# Reshaping an antibody against a RelE/ParE toxin

The surface this antibody covers is a stretch of strands, where arginines sit among hydrophobic side chains, bordered by loops rich in aromatic residues. It belongs to a type II toxin-antitoxin system RelE/ParE family toxin from Flavobacteriaceae. Nothing here has been made or tested; structures and binding outcomes alike are computed.

Target: MGVYKLSSKASVDIAEIFEYGISKFGLNQARYYLKEMEECFTMLPVRPELRREAFYLYKSLYRYRFKSHVIFYTLDGNEAFIIRVLGQYMDFSKHI

Starting Fv: VH: EVQLVESGGVLVKPGGSLKLSCAASGFPISNYLMSWVRQTPEKRLEWVATIDLILGGTYYTDDVKGRFTVSRDNARNNLFLQMSHLRSEDTGIYYCSRADPDTDSLFWGRGTTLTVSS VL: DIQMTQSPTSLSVSVGETVTITCRISENAKKYLAWYQQKEGKSPQLLVYAASNLADGVPSRFSGSGSGTQYSLKINSLQSEDFGNYYCQHIAEGIVTFGGGTKVEIK

Backbone model:
Amino acid sequence: MGVYKLSSKASVDIAEIFEYGISKFGLNQARYYLKEMEECFTMLPVRPELRREAFYLYKSLYRYRFKSHVIFYTLDGNEAFIIRVLGQYMDFSKHI
Amino acid sequence: EVQLVESGGVLVKPGGSLKLSCAASGFPISNYLMSWVRQTPEKRLEWVATIDLILGGTYYTDDVKGRFTVSRDNARNNLFLQMSHLRSEDTGIYYCSRADPDTDSLFWGRGTTLTVSS
Amino acid sequence: DIQMTQSPTSLSVSVGETVTITCRISENAKKYLAWYQQKEGKSPQLLVYAASNLADGVPSRFSGSGSGTQYSLKINSLQSEDFGNYYCQHIAEGIVTFGGGTKVEIK
């Protein structure tokens, strides 16, 4: 498994996703969603074939769809730098 | 329900100034690439300005650089286009749009009409 | 600077005919290409995203194809409600680019 770091904005994004998940689906579902998301962050640097270019923003920026959210990240060897985690707030339960 | 509702388009004399607004609902605008696109009387679609979801970077078509400013108010979920030194070629329907972060396709607002004429 | 050339500029066709609209892009769009239909007095509506995926609710007579620098929208057995303007679109590095448009008129 690889390693990851979060940008300041990604940390805020994840906190907002967690708070939304609690309010809509309860604490247990929100915790599980974030646990799977963290596992995804550690997978991204060791599975580079799964990345997609985010051409509409910046060169060398990649994106990956994780359930109802899109992870925007860059890669440096075995490390993923998570820039943002963004998406629709309504489909949380369909992916849990 | 996702909605984009533009407002502020009016008749303005050349050289004038105007601010367009776009009220977004059903999603937080800070999480999406948001753009202004205008449609000319000849029905061409012309991109005007973008504010991005990563760093809040702003981008402008060459035609409008120095005259137009895109901005947003995340708390009120509004996007703005401040325009100055308006020209007759700025006439058109101004759309607010949201880019899907997965597919790059656009969701379009209803449009607001700007006419720049003597 | 990305250039997008859309052809034809206009078509006059009968109901039941098949039409093809093409979009050429000055660089490899890597299938990040969308098609829109705009009816008079309305906002553009998504038909196809990612070159070949039909948007929800779009009739199966519409299809998109292409790769690299050339993309097409095909309308099989054109219906009277299909008249209007069609546009291709691409986004790169914060810049949104459109084709020049194609007006489809029903004879």

Numbering runs sequentially along each chain. Every step is compared with the current lead, the best design up to that point.

## Step 1: heavy-chain S30T/D52G

How do these swaps affect the predicted favourability of binding?

Result: It falls sharply. In the lead, S30 in CDR-H1 grazes target R84, and D52 in CDR-H2 hydrogen-bonds to target Y58. Glycine cannot supply that side-chain bond, a possible reason the variant has no reliable pose.

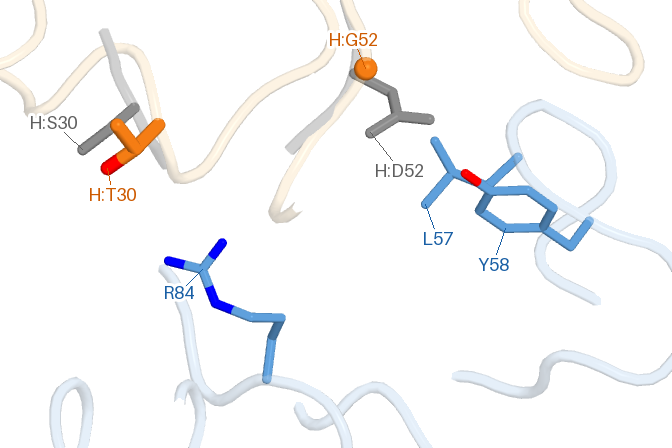
Heavy-chain S30T/D52G overlaid on the lead's pose near target L57, Y58 and R84, with old side chains gray, new ones orange and target residues blue. The close-ups each come from a single predicted structure, whose polar contacts are dashed; some don't hold up in repeat predictions, and the text doesn't count them.

## Step 2: heavy-chain D102I, light-chain Y32Q/A92L

Could you tell me whether this trio improves predicted affinity?

Result: No, it drops steeply. D102 in CDR-H3 forms salt bridges with target R52 and R65, which isoleucine cannot do. Light-chain Y32 rests on target F55, and A92 brushes F55 and Y56. With no dependable pose, the blame cannot be divided.

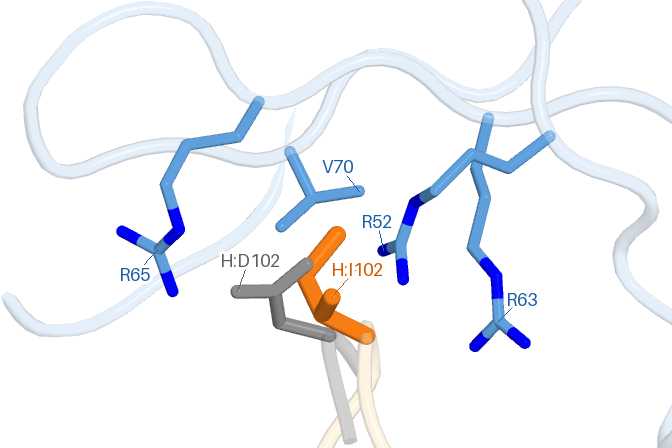
Heavy-chain D102I overlaid near target R52, R63 and R65.

## Step 3: heavy-chain L55Y/R98F, light-chain Y32I

Do these swaps make the modelled binder less effective?

Result: Yes, much less, and its placement becomes uncertain. Heavy-chain L55 only skims target K9, and R98 has no lasting target contact. Losing the light-chain Y32 ring against target F55 may matter, as may removing a charge at the base of CDR-H3.

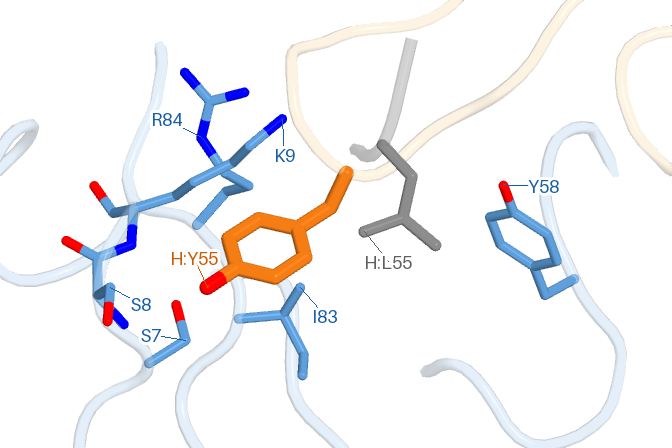
Heavy-chain L55Y overlaid near target K9, Y58 and I83.

## Step 4: heavy-chain N31I, light-chain A92Y

True or false: this pair strengthens predicted binding.

Result: False; it gets far weaker, with no convincing pose. N31 in CDR-H1 hydrogen-bonds to target R84 and leans on L86. Isoleucine lacks its polar amide, while tyrosine adds considerable bulk to CDR-L3 beside target F55 and Y56. Either could be responsible.

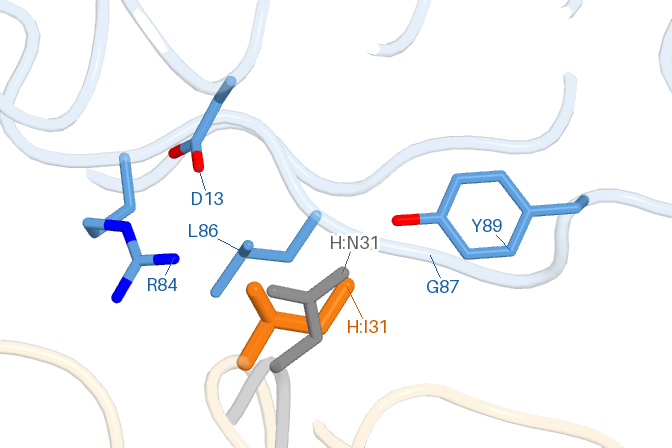
Heavy-chain N31I overlaid near target R84, L86 and G87.

## Step 5: heavy-chain D52S/D102Y

What do these swaps do to the computed favourability of binding?

Result: It goes down a long way, and no pose is trustworthy. Both aspartates are polar anchors, D52 for target Y58 and D102 for target R52 and R65. Serine may be too short to stand in, and tyrosine offers the arginines no negative charge.

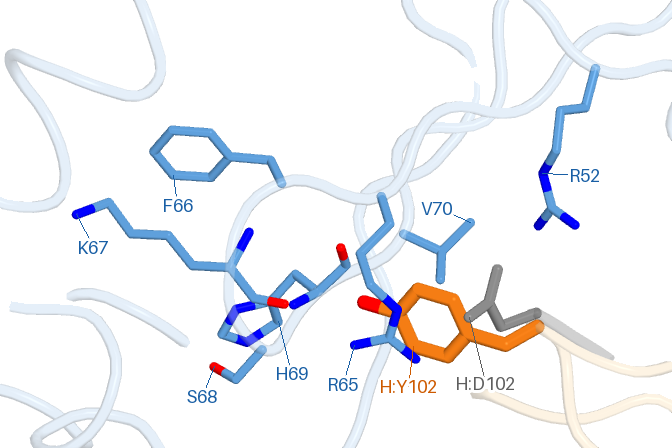
Heavy-chain D102Y overlaid near target R52, R65 and V70.

## Step 6: heavy-chain L55I, light-chain I91N

Would you say this pair improves predicted affinity?

Result: No, it drops heavily, leaving the pose unresolved. Heavy-chain L55 has little contact to lose, but I91 in CDR-L3 lies against target Y56. Asparagine may be too polar a partner for that ring, though the swap is not tested alone.

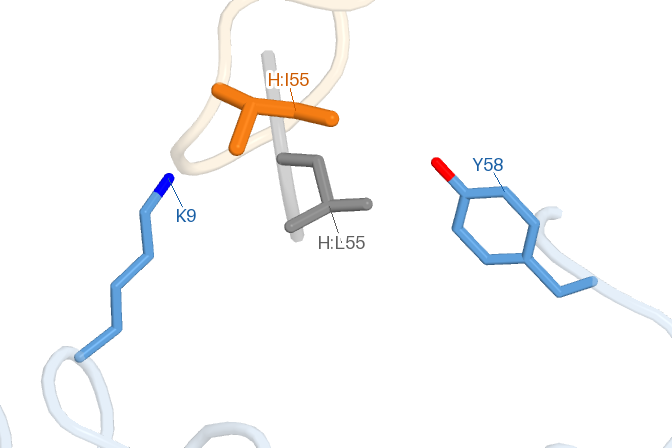
Heavy-chain L55I overlaid near target K9 and Y58.

## Step 7: heavy-chain P28A/N31S, light-chain E93Q

Does this trio leave the binder less effective in the model?

Result: Yes, far less, with no settled pose. The heavy-chain swaps shrink P28, which touches target Y89, and N31, which bonds to target R84. Light-chain E93 lies against target K59 and bonds to F55 backbone to backbone, something glutamine could also do. The trimmed CDR-H1 is therefore a plausible suspect.

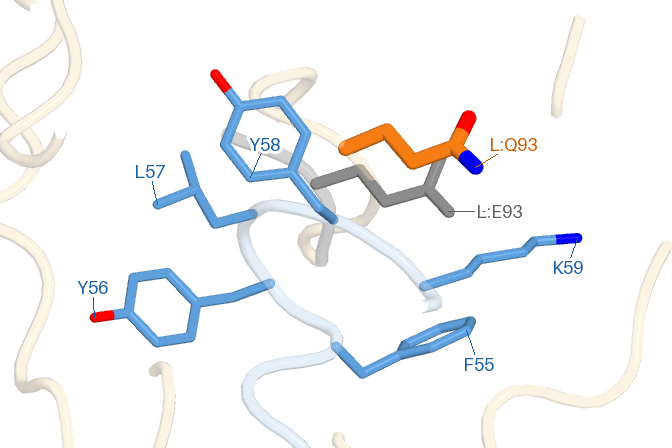
Light-chain E93Q beside target F55, Y56 and K59.

## Step 8: heavy-chain Y59F

True or false: Y59F strengthens computed binding.

Result: False; it becomes far weaker, and the pose is unreliable. Y59 in CDR-H2 hydrogen-bonds to target Y58. Phenylalanine keeps the ring and removes only the hydroxyl, which suggests that this bond matters.

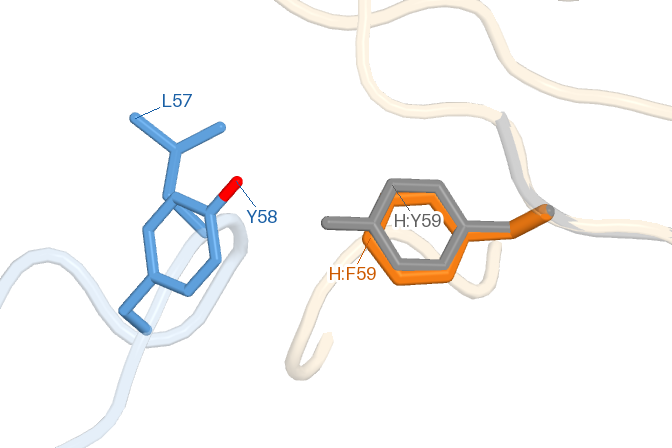
Heavy-chain Y59F overlaid near target L57 and Y58.

## Step 9: heavy-chain L55F/G56L

How does the predicted favourability of binding respond to L55F/G56L?

Result: It falls greatly, with no credible pose. L55 just reaches target K9 and G56 makes no consistent contact, so lost contacts explain little. CDR-H2 may need glycine's backbone freedom to make its turn.

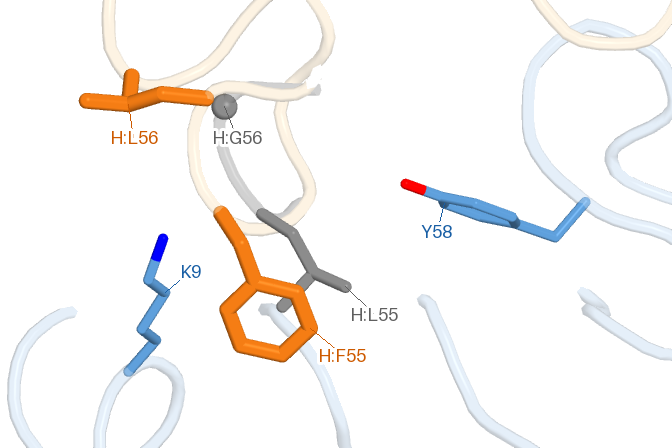
Heavy-chain L55F/G56L overlaid near target K9 and Y58.

## Step 10: heavy-chain L33I

Can you tell me whether L33I improves modelled affinity?

Result: No, it drops sharply, and the placement is uncertain. L33 in CDR-H1 sits against target Y56. Isoleucine is similarly hydrophobic but branches closer to the backbone, so exact shape appears to count here.

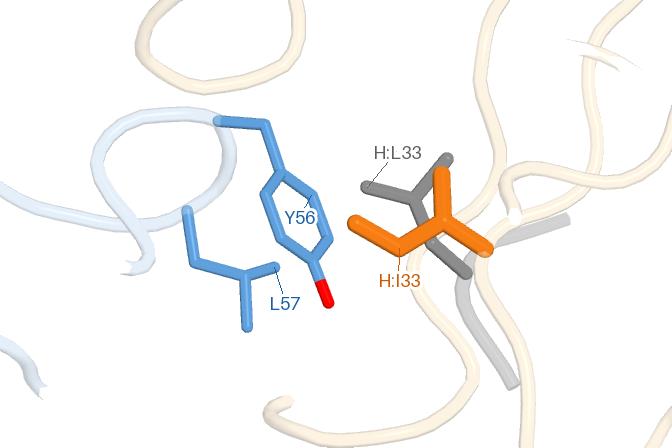
Heavy-chain L33I beside target Y56 and L57.

## Step 11: heavy-chain L53P, light-chain E93M

Is the binder predicted to be less effective with this pair?

Result: No, more effective, and it becomes the current lead. Heavy-chain P53 gives up leucine's contact with target F72 but keeps L57, L86 and the backbone bond to R84. Next door, heavy-chain I54 gains its own backbone bond to R84, and D52 now presses on target Y58. Proline may be steadying the loop.

Light-chain M93 trades contact with target K59 for F55 and Y58, and adds a backbone bond to Y56. Either swap could drive the gain.

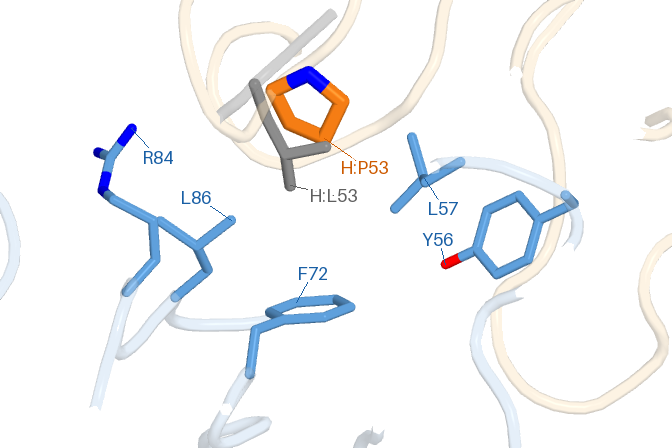
Heavy-chain L53P among target L57, F72, R84 and L86.

## Step 12: heavy-chain L33F/L55Y

True or false: L33F/L55Y strengthens predicted binding.

Result: False; it weakens greatly, and no firm pose emerges. In the current lead, L33 nestles against target Y56 and L57, and L55 against K9. Both swaps add bulk. A close fit around position 33 would agree with step 10, but the tyrosine could also contribute.

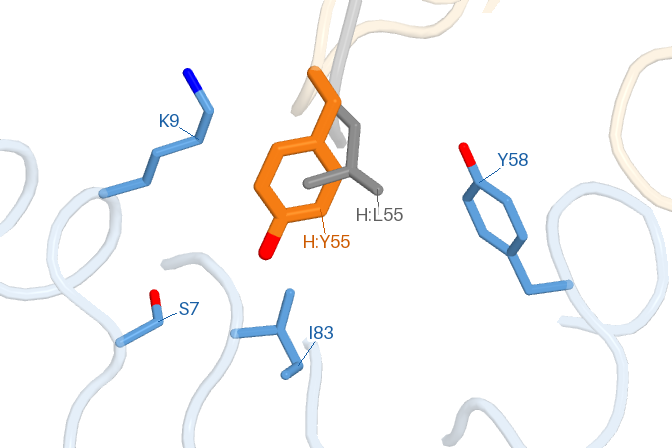
Heavy-chain L55Y overlaid near target K9, Y58 and I83.

## Step 13: heavy-chain L55F/P101E, light-chain M93Q

How is the modelled favourability of binding affected by this trio?

Result: It goes up, and all three swaps carry forward. Heavy-chain F55 extends beyond target K9 to Y58 and I83. In CDR-H3, E101 keeps proline's backbone bond to target R63 and adds a salt bridge to it, plus a hydrogen bond to Y56. Its neighbour D102 lets go of target R52.

Light-chain Q93 retains both backbone bonds and the contact with target Y58, but no longer rests on F55. Credit cannot be assigned, though the setbacks of steps 7 and 9 evidently do not rule out light-chain Q93 or heavy-chain F55.

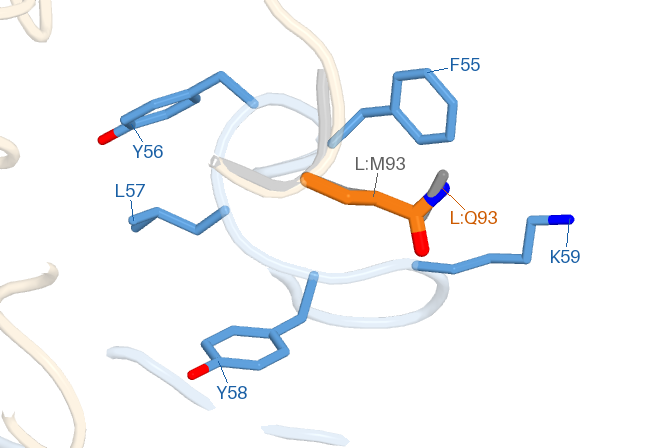
Light-chain M93Q beside target F55, Y56 and Y58.

## Step 14: heavy-chain F27Y/D52W

Could you say whether F27Y/D52W improves computed affinity?

Result: No, it plunges, with no dependable pose. F27 in CDR-H1 merely brushes target Q88 and M90, whereas D52 both bonds to and lies against target Y58. Tryptophan may crowd that spot. Like the glycine and serine tried there, it also lacks the carboxylate.

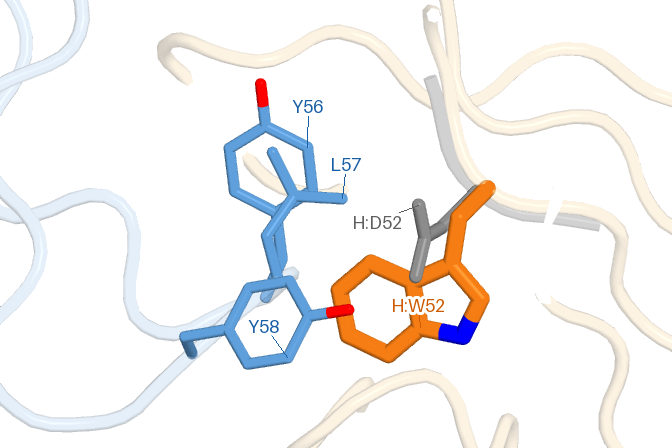
Heavy-chain D52W overlaid near target Y56, L57 and Y58.

## Step 15: heavy-chain D104I, light-chain I91V

Do these swaps render the binder less effective in the prediction?

Result: No, more effective, and both are kept. Heavy-chain position 104 exchanges a salt bridge with target R63 for hydrophobic contact with Y56, which the smaller light-chain V91 still touches. Heavy-chain D102 regains its backbone bond and salt bridge to target R52.

Heavy-chain A99 loses contact with target Y56, and light-chain Y32 loses a bond to target E53. Perhaps D104's charge is dispensable because heavy-chain E101 already pairs with R63, though neither swap is isolated.

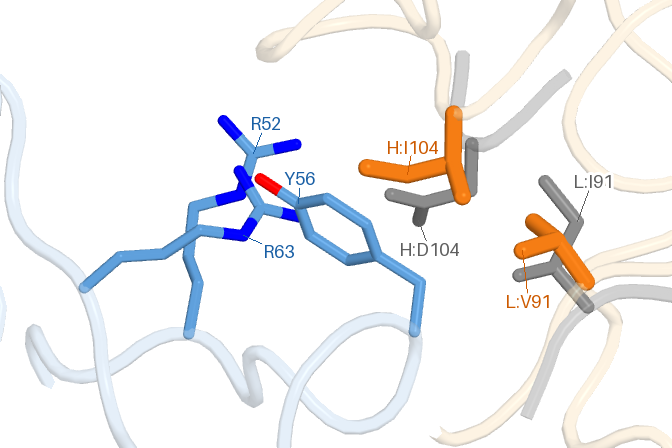
Heavy-chain D104I and light-chain I91V near target R52, Y56 and R63.

## Step 16: heavy-chain N31V

True or false: N31V strengthens modelled binding.

Result: False; it gets far weaker. Valine touches target L86 and G87 but cannot make asparagine's hydrogen bond to the G87 backbone. Heavy-chain Y32 also loses its bond to the target Q88 backbone, and D102 its backbone bond to R52, although light-chain Q93 picks up contact with target Y58. Together with the isoleucine and serine variants, this suggests the site needs both the amide's polarity and its reach.

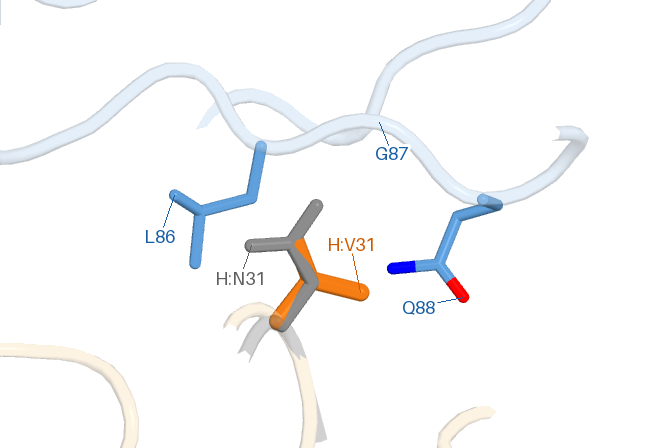
Heavy-chain N31V beside target L86, G87 and Q88.

## Step 17: heavy-chain E101N

What happens to the predicted favourability of binding with E101N?

Result: It goes up, giving a new lead. Asparagine forfeits the salt bridge and packing with target R63, along with the V70 contact, but keeps the backbone bond to R63 and the hydrogen bond to Y56. It adds a bond to Q88 and settles against F72 and Q88, while heavy-chain I104 now meets R63. A shorter, neutral side chain seems to fit this spot better than a charged one.

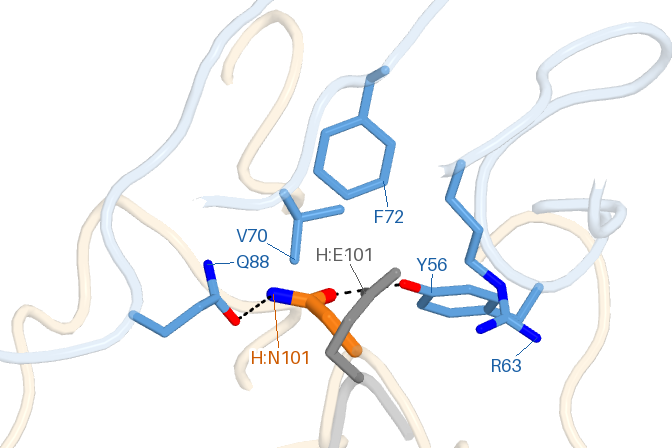
Heavy-chain E101N among target Y56, R63, F72 and Q88.

## Step 18: heavy-chain F27A, light-chain V91P

Can you say whether this pair improves predicted affinity?

Result: No, it drops steeply, and the pose is uncertain. Heavy-chain F27 hardly reaches target Q88 and M90, but its ring may support CDR-H1 from within. Proline could distort CDR-L3 where V91 meets target Y56. Either explanation is possible.

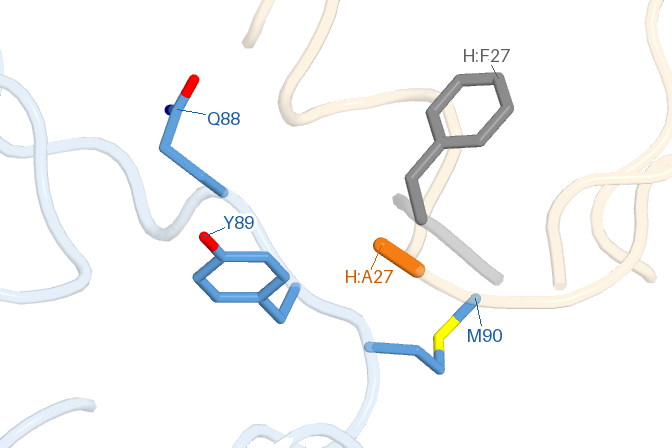
Heavy-chain F27A overlaid near target Q88, Y89 and M90.

## What this target wants

The best design is the lead from step 17, with a confidently modelled interface and far better predicted binding than the start. It carries heavy-chain L53P/L55F/P101N/D104I and light-chain I91V/E93Q.

Final Fv: VH: EVQLVESGGVLVKPGGSLKLSCAASGFPISNYLMSWVRQTPEKRLEWVATIDPIFGGTYYTDDVKGRFTVSRDNARNNLFLQMSHLRSEDTGIYYCSRADNDTISLFWGRGTTLTVSS VL: DIQMTQSPTSLSVSVGETVTITCRISENAKKYLAWYQQKEGKSPQLLVYAASNLADGVPSRFSGSGSGTQYSLKINSLQSEDFGNYYCQHVAQGIVTFGGGTKVEIK

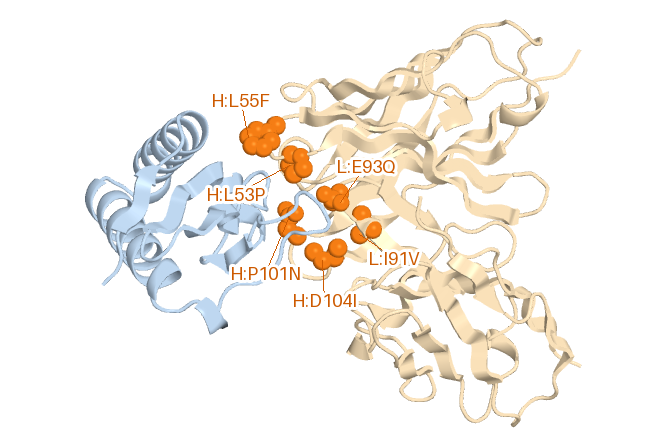
The final complex, with the target pale blue, the binder pale orange and side chains that differ from the start as orange spheres.

Around the target's aromatic loop, the predictions favor well-fitted hydrophobic side chains: heavy-chain I104 and light-chain V91 on Y56, heavy-chain L33 on L57, and light-chain Y32 on F55. Light-chain positions 93 and 94 grip this loop through backbone bonds. Target Y58 takes hydrogen bonds from heavy-chain D52 and Y59, with heavy-chain F55 alongside.

On the strands, heavy-chain P53 and I54 cover hydrophobic residues and bond to target R84 through their backbones. The favored polar anchors are heavy-chain N31 for the target G87 backbone, N101 for Y56 and Q88, and D102 for R52 and R65. Target R63 is served by backbone bonds and packing, with no salt bridge needed.

The clearest things to avoid, each predicted from a single swap, are removing the hydroxyl of heavy-chain Y59 and putting valine at heavy-chain 31 or isoleucine at 33. Replacing heavy-chain F27, D52, D102 or light-chain Y32 also fares badly in the models, but only ever in combination with other swaps, so those warnings are less certain.